# Side-chain swaps in an antibody Fv against phosphocarrier protein HPr

The target is the phosphocarrier protein HPr: MTEKTVEIKNKTGLHARPAALFVQAASKFSSQIWVEKENKKVNAKSIMGIMSLGVAQGNTVKLIADGSDEQEAIKALVDLIDSKFGEE

The starting Fv, with heavy (H:) and light (L:) chains each numbered sequentially, is: VH: EVQLVQSGAEVKKPGSSVKVSCKASGGSFSYHFYSWVRQAPGQGLEWMGVILAVVGFINYAQKFQGRVTITADESTSTAYMELSSLRSEDTAVYYCARPNSGIGSGLTFAYWGQGTLVTVSS VL: NFMLTQPHSVSESPGKTVTISCTRSSGNIASNYVQWYQQRPGSAPTTVIYDDSKRPSGVPDRFSGSIDSSSNSASLTISGLKTEDEADYYCQSLDSDNEVLVFGGGTKLTVL

Predicted structure:
């Protein structure tokens, strides 16, 4: 199990299109993946789950991955977040 | 102001299909989840499925899988729900609903349509 | 898939306080936001609590929501009951693993 805490820096946060990109990236991995914001924990491969968190710019989330490719999954998702989903 | 206006009541025979529309105002249609929820007479609320048009995401409750089709027309800001192979137990009021923009969870049902009564009778 | 279980009915006198429970059958109630809806006869539901404990604009502060992880339940509390509060109340939460929304069975509140 690998965990990583990261700040969301893009203007729209994890809404609509960024949420879809995040879920698409997470779905490429066989590991189970979750996103935790405060005390809420959702399946990272669920666009309904991701959008249910209401993650905005400046919020911090914890990424949790458990499986054979867990380290690669976390790295890919952190890289996507750090790239601001192609936003400013 | 957000308004969800649904098509009028329908009377259907068993074995047929019904398609209910939900026209949205207030902008950003493609960026919100639109859910369909039904309520049989004297019964509780039952979630049927959802669409998020901007990314083509659709999902259905297991009970309705294979009978329900949810679609959207972005150019007219209209969501649709079609239920096939109708039976008498499908008699219900059908609602569409969507969340508030940018306030809290993207899955609250902040705005509801007026409801569409579908009666299935022989 | 989990279920949300509510009492079928509750009743209380005007001016008193009532609590409506919503128990999640599996997994953790605290993991996903809980919403509460009020439905008067012949009307579409309206939101009275979202994101566990928040009130939409226009909902009086006598409506409150809470989460109890030890009983795996959410609660809607209505203080200073008014006859206009007589309605059906539904809790709702997300099953993110299955990407479905789950409603509780509903509770009929009677204000005697």
């Amino acid at each position: 199990m690998t965990e990583k805490t990261v700040e969301i820096k893009n203007k729209t946060g994890l809404h609509a299109r960024p949420a879809a990109l995040f879920v698409q990236a997470a779905s490429k991995f066989s590991s189970q993946i979750w996103v935790e914001k405060e005390n809420k924990k959702v399946n990272a491969k669920s666009i309904m789950g991701i959008m249910s968190l209401g993650v905005a710019q400046g919020n911090t989330v914890k990424l949790i991955a458990d499986g054979s490719d867990e380290q690669e999954a976390i790295k890919a998702l952190v890289d996507l977040i750090d790239s601001k989903f192609g936003e400013e | 102001e957000v308004q969800l206006v649904q098509s009028g009541a329908e009377v259907k025979k068993p074995g047929s299909s019904v398609k209910v529309s939900c026209k949205a105002s207030g902008g950003s249609f493609s960026y919100h989840f639109y859910s369909w929820v039904r309520q049989a007479p004297g019964q509780g609320l039952e979630w049927m499925g959802v669409i998020l048009a901007v990314v083509g995401f659709i999902n259905y409750a297991q009970k309705f899988q294979g009978r329900v089709t949810i679609t959207a027309d972005e150019s007219t800001s209209t969501a649709y729900m079609e239920l096939s192979s109708l039976r008498s137990e499908d008699t219900a009021v059908y609602y569409c609903a969507r969340p508030n923009s940018g306030i809290g969870s993207g899955l609250t049902f902040a705005y509801w349509g007026q409801g569409t009564l579908v009666t299935v009778s022989s | 898939n989990f279920m949300l279980t509510q009492p079928h009915s509750v009743s209380e006198s005007p001016g008193k306080t009532v609590t409506i429970s919503c128990t999640r059958s599996s997994g953790n109630i605290a993991s996903n936001y809980v919403q509460w809806y009020q439905q008067r006869p012949g009307s579409a539901p309206t939101t009275v609590i979202y994101d566990d404990s928040k009130r939409p604009s226009g909902v009086p502060d006598r409506f409150s929501g809470s989460i109890d992880s030890s009983s795996n339940s959410a609660s809607l509390t209505i203080s200073g009951l008014k006859t206009e509060d007589e309605a059906d109340y539904y809790c709702q939460s997300l099953d993110s693993d299955n990407e479905v929304l789950v409603f509780g069975g509903g509770t009929k509140l009677t204000v005697l």

All structures and outcomes described here are predicted by computation, and none has been measured in an experiment.

## L:leucine 94 to threonine

In CDR-L3, L:Leu94 rests against target Met48. Threonine is predicted to be tolerated, and the starting design remains the incumbent. The new side chain meets target Ser52 instead, which may offset the lost contact.

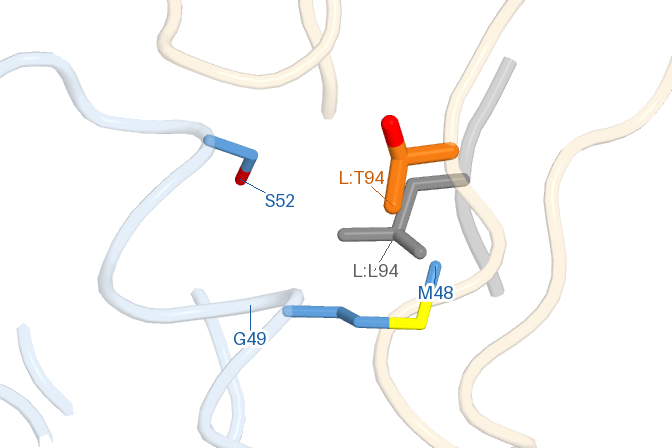
L:leucine 94 (gray) to threonine (orange), with target Met48, Gly49 and Ser52 (blue). Here and below, any dashes link polar atoms that lie close in one sampled model; the description keeps to bonds found in a majority of the models.

## H:leucine 52 to glutamine

H:Leu52, in CDR-H2, contacts target Ile47. The glutamine mutant is predicted to bind worse than the incumbent. Glutamine only grazes target Ala16, and its polar amide is probably a poor substitute for leucine on this hydrophobic surface.

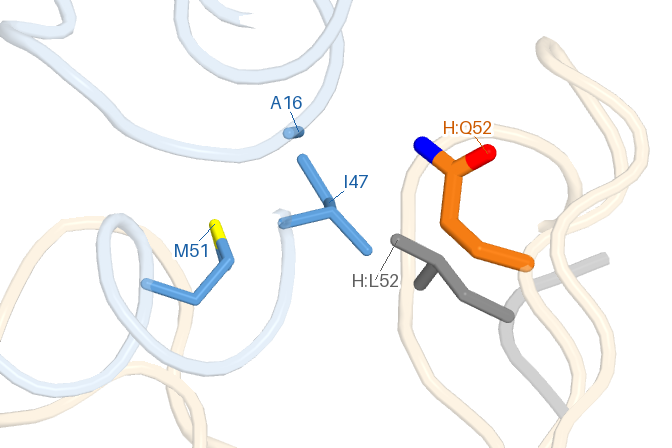
H:leucine 52 to glutamine, with target Ala16, Ile47 and Met51.

## L:aspartate 97 to tyrosine

L:Asp97 of CDR-L3 hydrogen-bonds to target Asn43. Swapping it for tyrosine is expected to leave affinity about the same. Tyrosine finds no lasting partner, suggesting that the original bond contributes little.

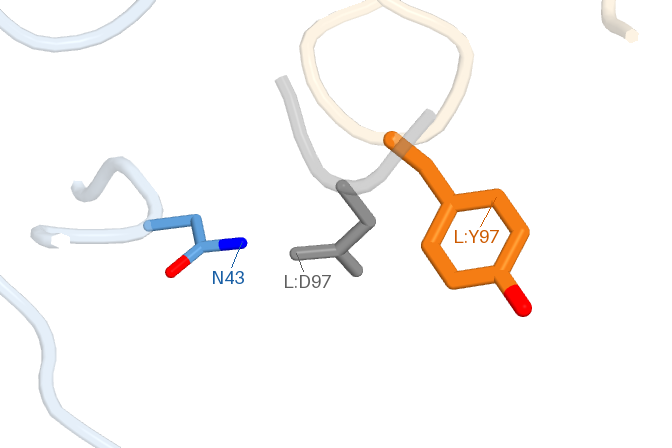
L:aspartate 97 to tyrosine, beside target Asn43.

## L:tyrosine 33 to phenylalanine

In CDR-L1, L:Tyr33 lies against target Lys40 and Leu53. Phenylalanine comes out level in the prediction. Its ring keeps these contacts, so the hydroxyl appears dispensable.

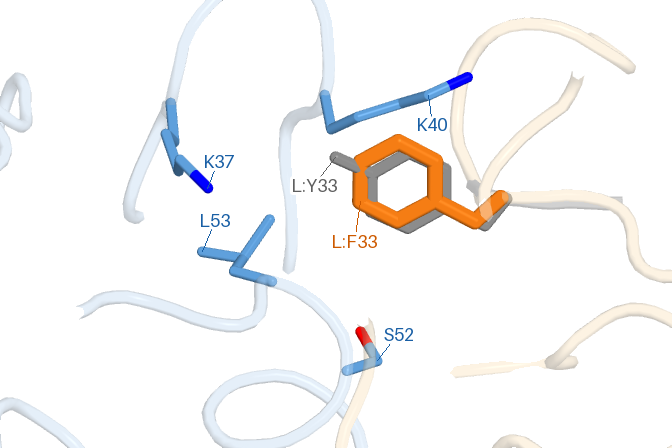
L:tyrosine 33 to phenylalanine, with target Lys40, Ser52 and Leu53.

## L:tyrosine 33 to methionine

Methionine replaces the same ring, which touches target Lys40 and Leu53, with a flexible chain. Predicted affinity is essentially unchanged. Methionine retains only Lys40, while H:Phe33 loses target Ile47 and H:Ser105 loses its hydrogen bond to the target Ser52 backbone. The interface seems able to absorb these losses.

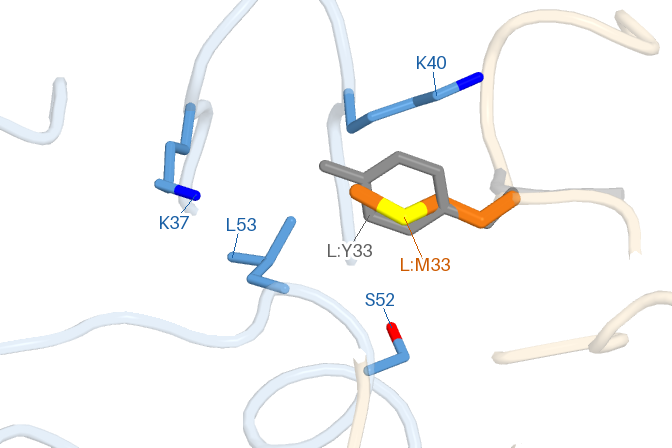
L:tyrosine 33 to methionine, with target Lys40, Ser52 and Leu53.

## L:aspartate 52 to threonine

L:Asp52, in CDR-L2, forms a salt bridge with target Lys40. The swap to threonine is predicted to be neutral, although the new residue hardly reaches the lysine. Pairing charges requires shedding bound water, a cost that may cancel much of their attraction here.

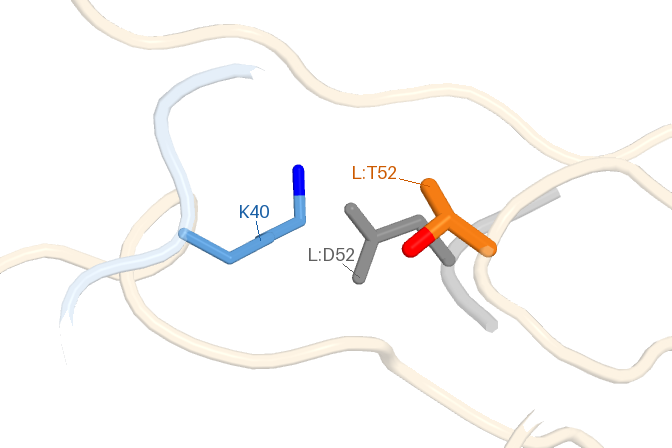
L:aspartate 52 to threonine, beside target Lys40.

## L:alanine 30 to leucine

L:Ala30 of CDR-L1 hydrogen-bonds through its backbone to target Lys40. Leucine here is expected to reduce affinity. The backbone bond survives, so the contacts do not explain the decline.

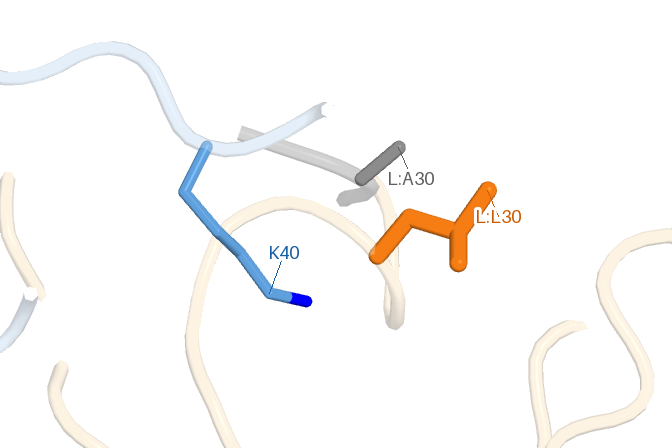
L:alanine 30 to leucine, beside target Lys40.

## L:alanine 30 to glutamate

Glutamate places a negative charge at L:Ala30, whose backbone bonds to target Lys40. This mutant is predicted to bind about as well as the incumbent. The bond persists; H:Leu52 takes over target Ala16 from H:Tyr31, and H:Phe33 loses target Ile47. Size alone seems not to be leucine's problem, and a polar side chain may simply sit more comfortably near the lysine.

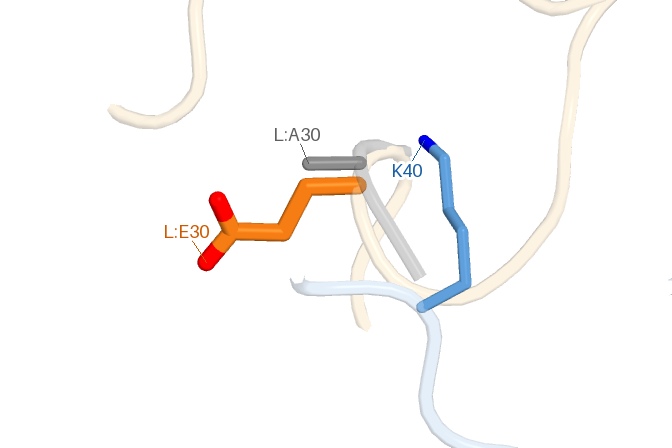
L:alanine 30 to glutamate, beside target Lys40.

## H:tyrosine 31 to lysine

In CDR-H1, H:Tyr31 leans on target Ala16. The lysine mutant comes out ahead in the prediction and becomes the incumbent, so later mutants carry H:Lys31. Lysine merely brushes target Met51, and the bond from H:Ser105 to the target Ser52 backbone disappears. These contacts do not account for the gain, though the bulky ring may have fitted awkwardly.

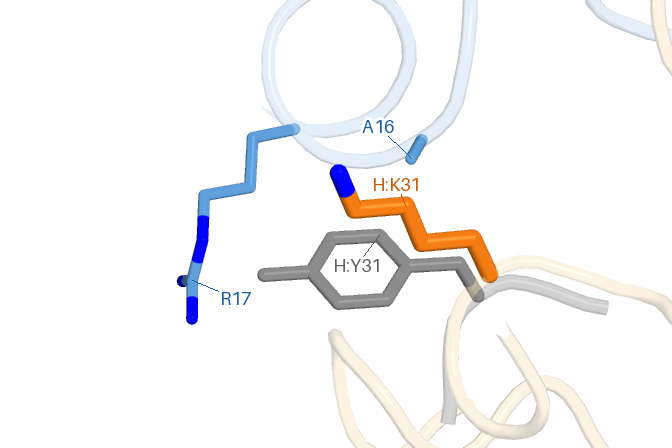
H:tyrosine 31 to lysine, with target Ala16 and Arg17.

## L:leucine 94 to glycine

Glycine removes the side chain with which L:Leu94 touches target Met48. The swap is predicted to be damaging. Glycine makes no stable contact, and although L:Tyr33 gains a hydrogen bond to target Glu38, the bonds from L:Ser31 to the target Lys41 backbone and from L:Glu99 to the Met48 backbone are lost. Since threonine is tolerated in the starting design, some side chain may be needed to keep the loop in shape.

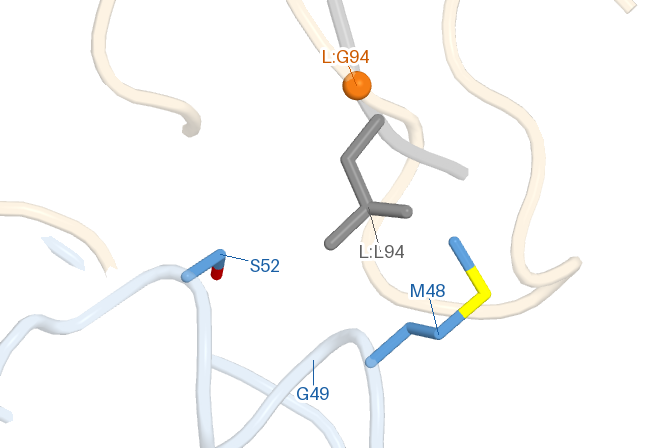
L:leucine 94 to glycine, with target Met48, Gly49 and Ser52.

## L:glutamate 99 to tyrosine

L:Glu99 of CDR-L3 sits against target Ser46, hydrogen-bonding to it and to the backbone of target Ile47 and Met48. With tyrosine, the Fv is predicted to bind worse. The ring still touches Ser46 and framework H:Trp47 gains contact with Met48, but the hydrogen bonds vanish. A carboxylate suits the free backbone amides at the start of a helix, a capping role that tyrosine probably cannot fill.

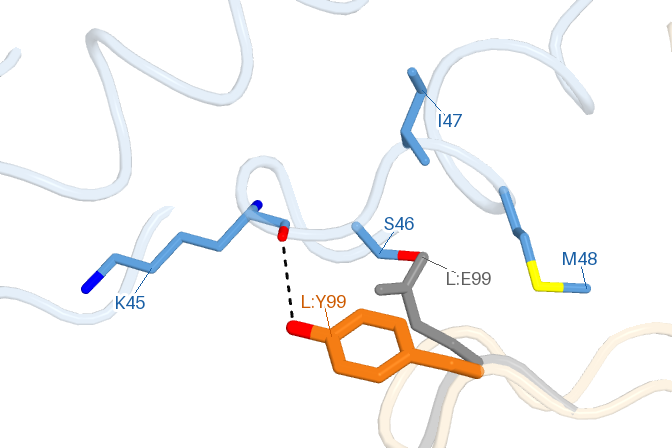
L:glutamate 99 to tyrosine, with target Ser46, Ile47 and Met48.

## L:leucine 101 to glycine

L:Leu101, also in CDR-L3, adjoins target Met48. Glycine is predicted to be tolerated. The contact disappears, while the L:Asn32 backbone gains a hydrogen bond to target Lys40. Either that bond compensates or other residues cover Met48 adequately.

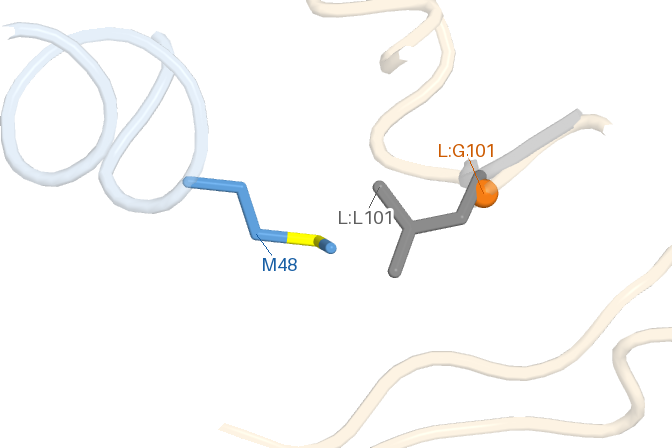
L:leucine 101 to glycine, beside target Met48.

## L:tyrosine 33 to alanine

In the incumbent, L:Tyr33 contacts target Lys40. Truncation to alanine has little effect on computed affinity. Alanine scarcely reaches Lys40, while H:Ile103 picks up target Ala56. Together with phenylalanine and methionine, this suggests that the position asks little of its side chain.

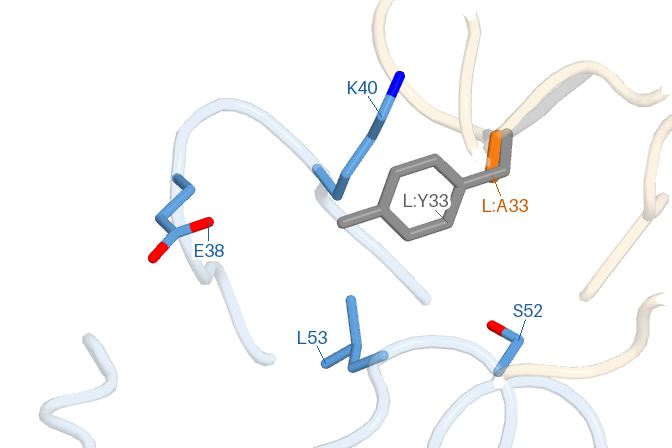
L:tyrosine 33 to alanine, with target Glu38, Lys40 and Leu53.

## H:phenylalanine 57 to methionine

H:Phe57 of CDR-H2 covers target Ile47 and Met48. The methionine mutant falls behind in the prediction. It touches the same residues, so the contacts alone give no explanation, but a rigid, flat ring may fit this patch more closely than a flexible chain.

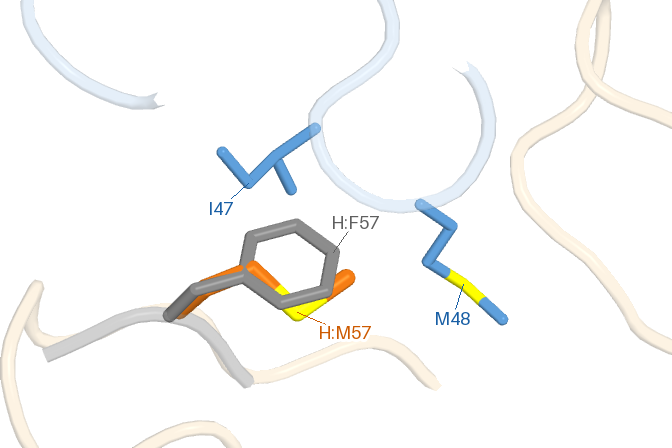
H:phenylalanine 57 to methionine, with target Ile47 and Met48.

## H:phenylalanine 57 to arginine

Arginine brings a charge to where H:Phe57 meets target Ile47 and Met48. This swap is expected to reduce affinity. Arginine keeps only Ile47, H:Phe33 parts from Met48, and L:Glu99 loses its bond to the Met48 backbone. New contacts of H:Trp47 with Met48 and L:Ser96 with target Val42 apparently fail to compensate. Both swaps at this position point to a preference for the nonpolar ring.

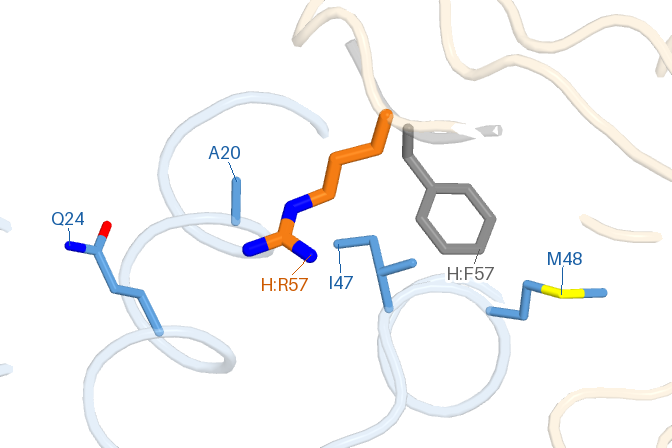
H:phenylalanine 57 to arginine, with target Ala20, Gln24, Ile47 and Met48.

## H:valine 54 to tyrosine

In CDR-H2, H:Val54 touches target Ala16. Tyrosine ties with the incumbent in the prediction and is not retained. It keeps Ala16 and reaches target Arg17, while L:Ser96 meets target Val42. The added contact seems to bring little net benefit.

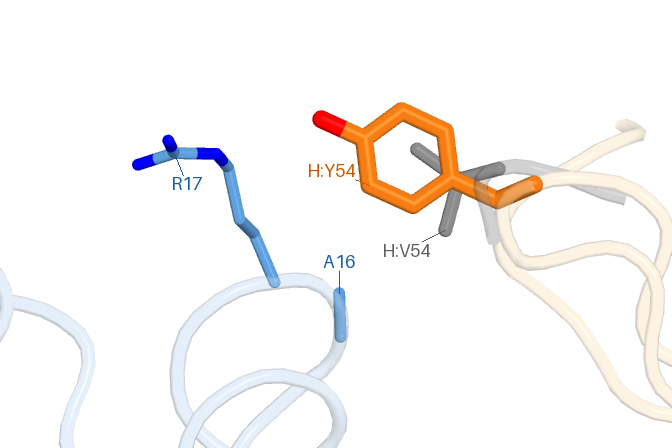
H:valine 54 to tyrosine, with target Ala16 and Arg17.

## L:serine 96 to aspartate

L:Ser96 of CDR-L3 hydrogen-bonds to the backbone of target Asn43 and, through its own backbone, to target Ser46. Aspartate is predicted to be advantageous, and this mutant becomes the incumbent. It preserves those bonds and settles against target Val42. Its negative charge may also complement the nearby target Lys41 and Lys45, although no salt bridge is modelled.

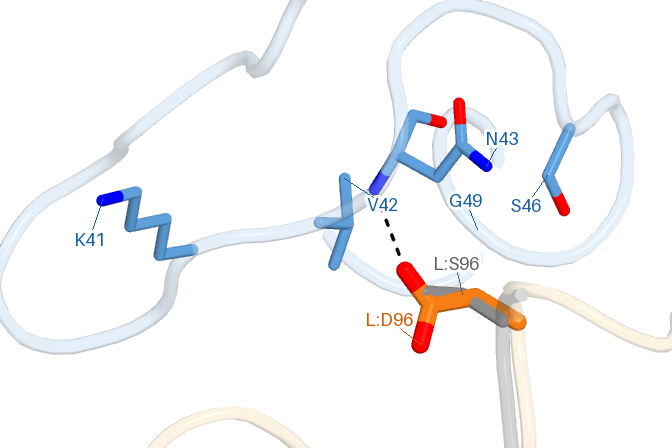
L:serine 96 to aspartate, with target Lys41, Val42, Asn43 and Ser46.

## The resulting Fv and the preferences of HPr

The best design combines H:tyrosine 31 to lysine with L:serine 96 to aspartate. It is predicted to bind far better than the start, and its interface is modelled with confidence.

Its sequence is: VH: EVQLVQSGAEVKKPGSSVKVSCKASGGSFSKHFYSWVRQAPGQGLEWMGVILAVVGFINYAQKFQGRVTITADESTSTAYMELSSLRSEDTAVYYCARPNSGIGSGLTFAYWGQGTLVTVSS VL: NFMLTQPHSVSESPGKTVTISCTRSSGNIASNYVQWYQQRPGSAPTTVIYDDSKRPSGVPDRFSGSIDSSSNSASLTISGLKTEDEADYYCQSLDDDNEVLVFGGGTKLTVL

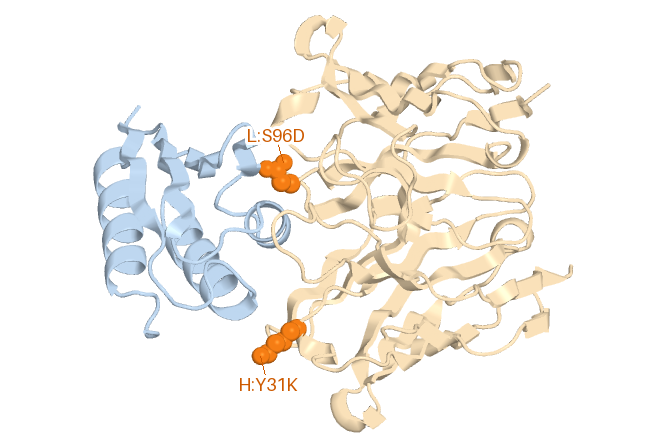
The final complex, with HPr pale blue, the Fv pale orange, and the H:Lys31 and L:Asp96 side chains as orange spheres.

The predictions favor a hydrophobic cover over target Ile47, Met48 and Met51, with an aromatic ring at H:57 and a nonpolar side chain such as leucine at H:52. Beside it they favor acidic hydrogen-bonding residues: glutamate at L:99 for target Ser46 and the adjoining helix backbone, and aspartate at L:96 for target Val42 and Asn43. Lysine is preferred to tyrosine at H:31, for reasons that remain unclear.

L:33, L:52, L:97, L:101 and H:54 each accept the individual swaps tried, so a modelled contact need not be an essential one. The predictions argue against glutamine at H:52, methionine or arginine at H:57, leucine at L:30, glycine at L:94 and tyrosine at L:99.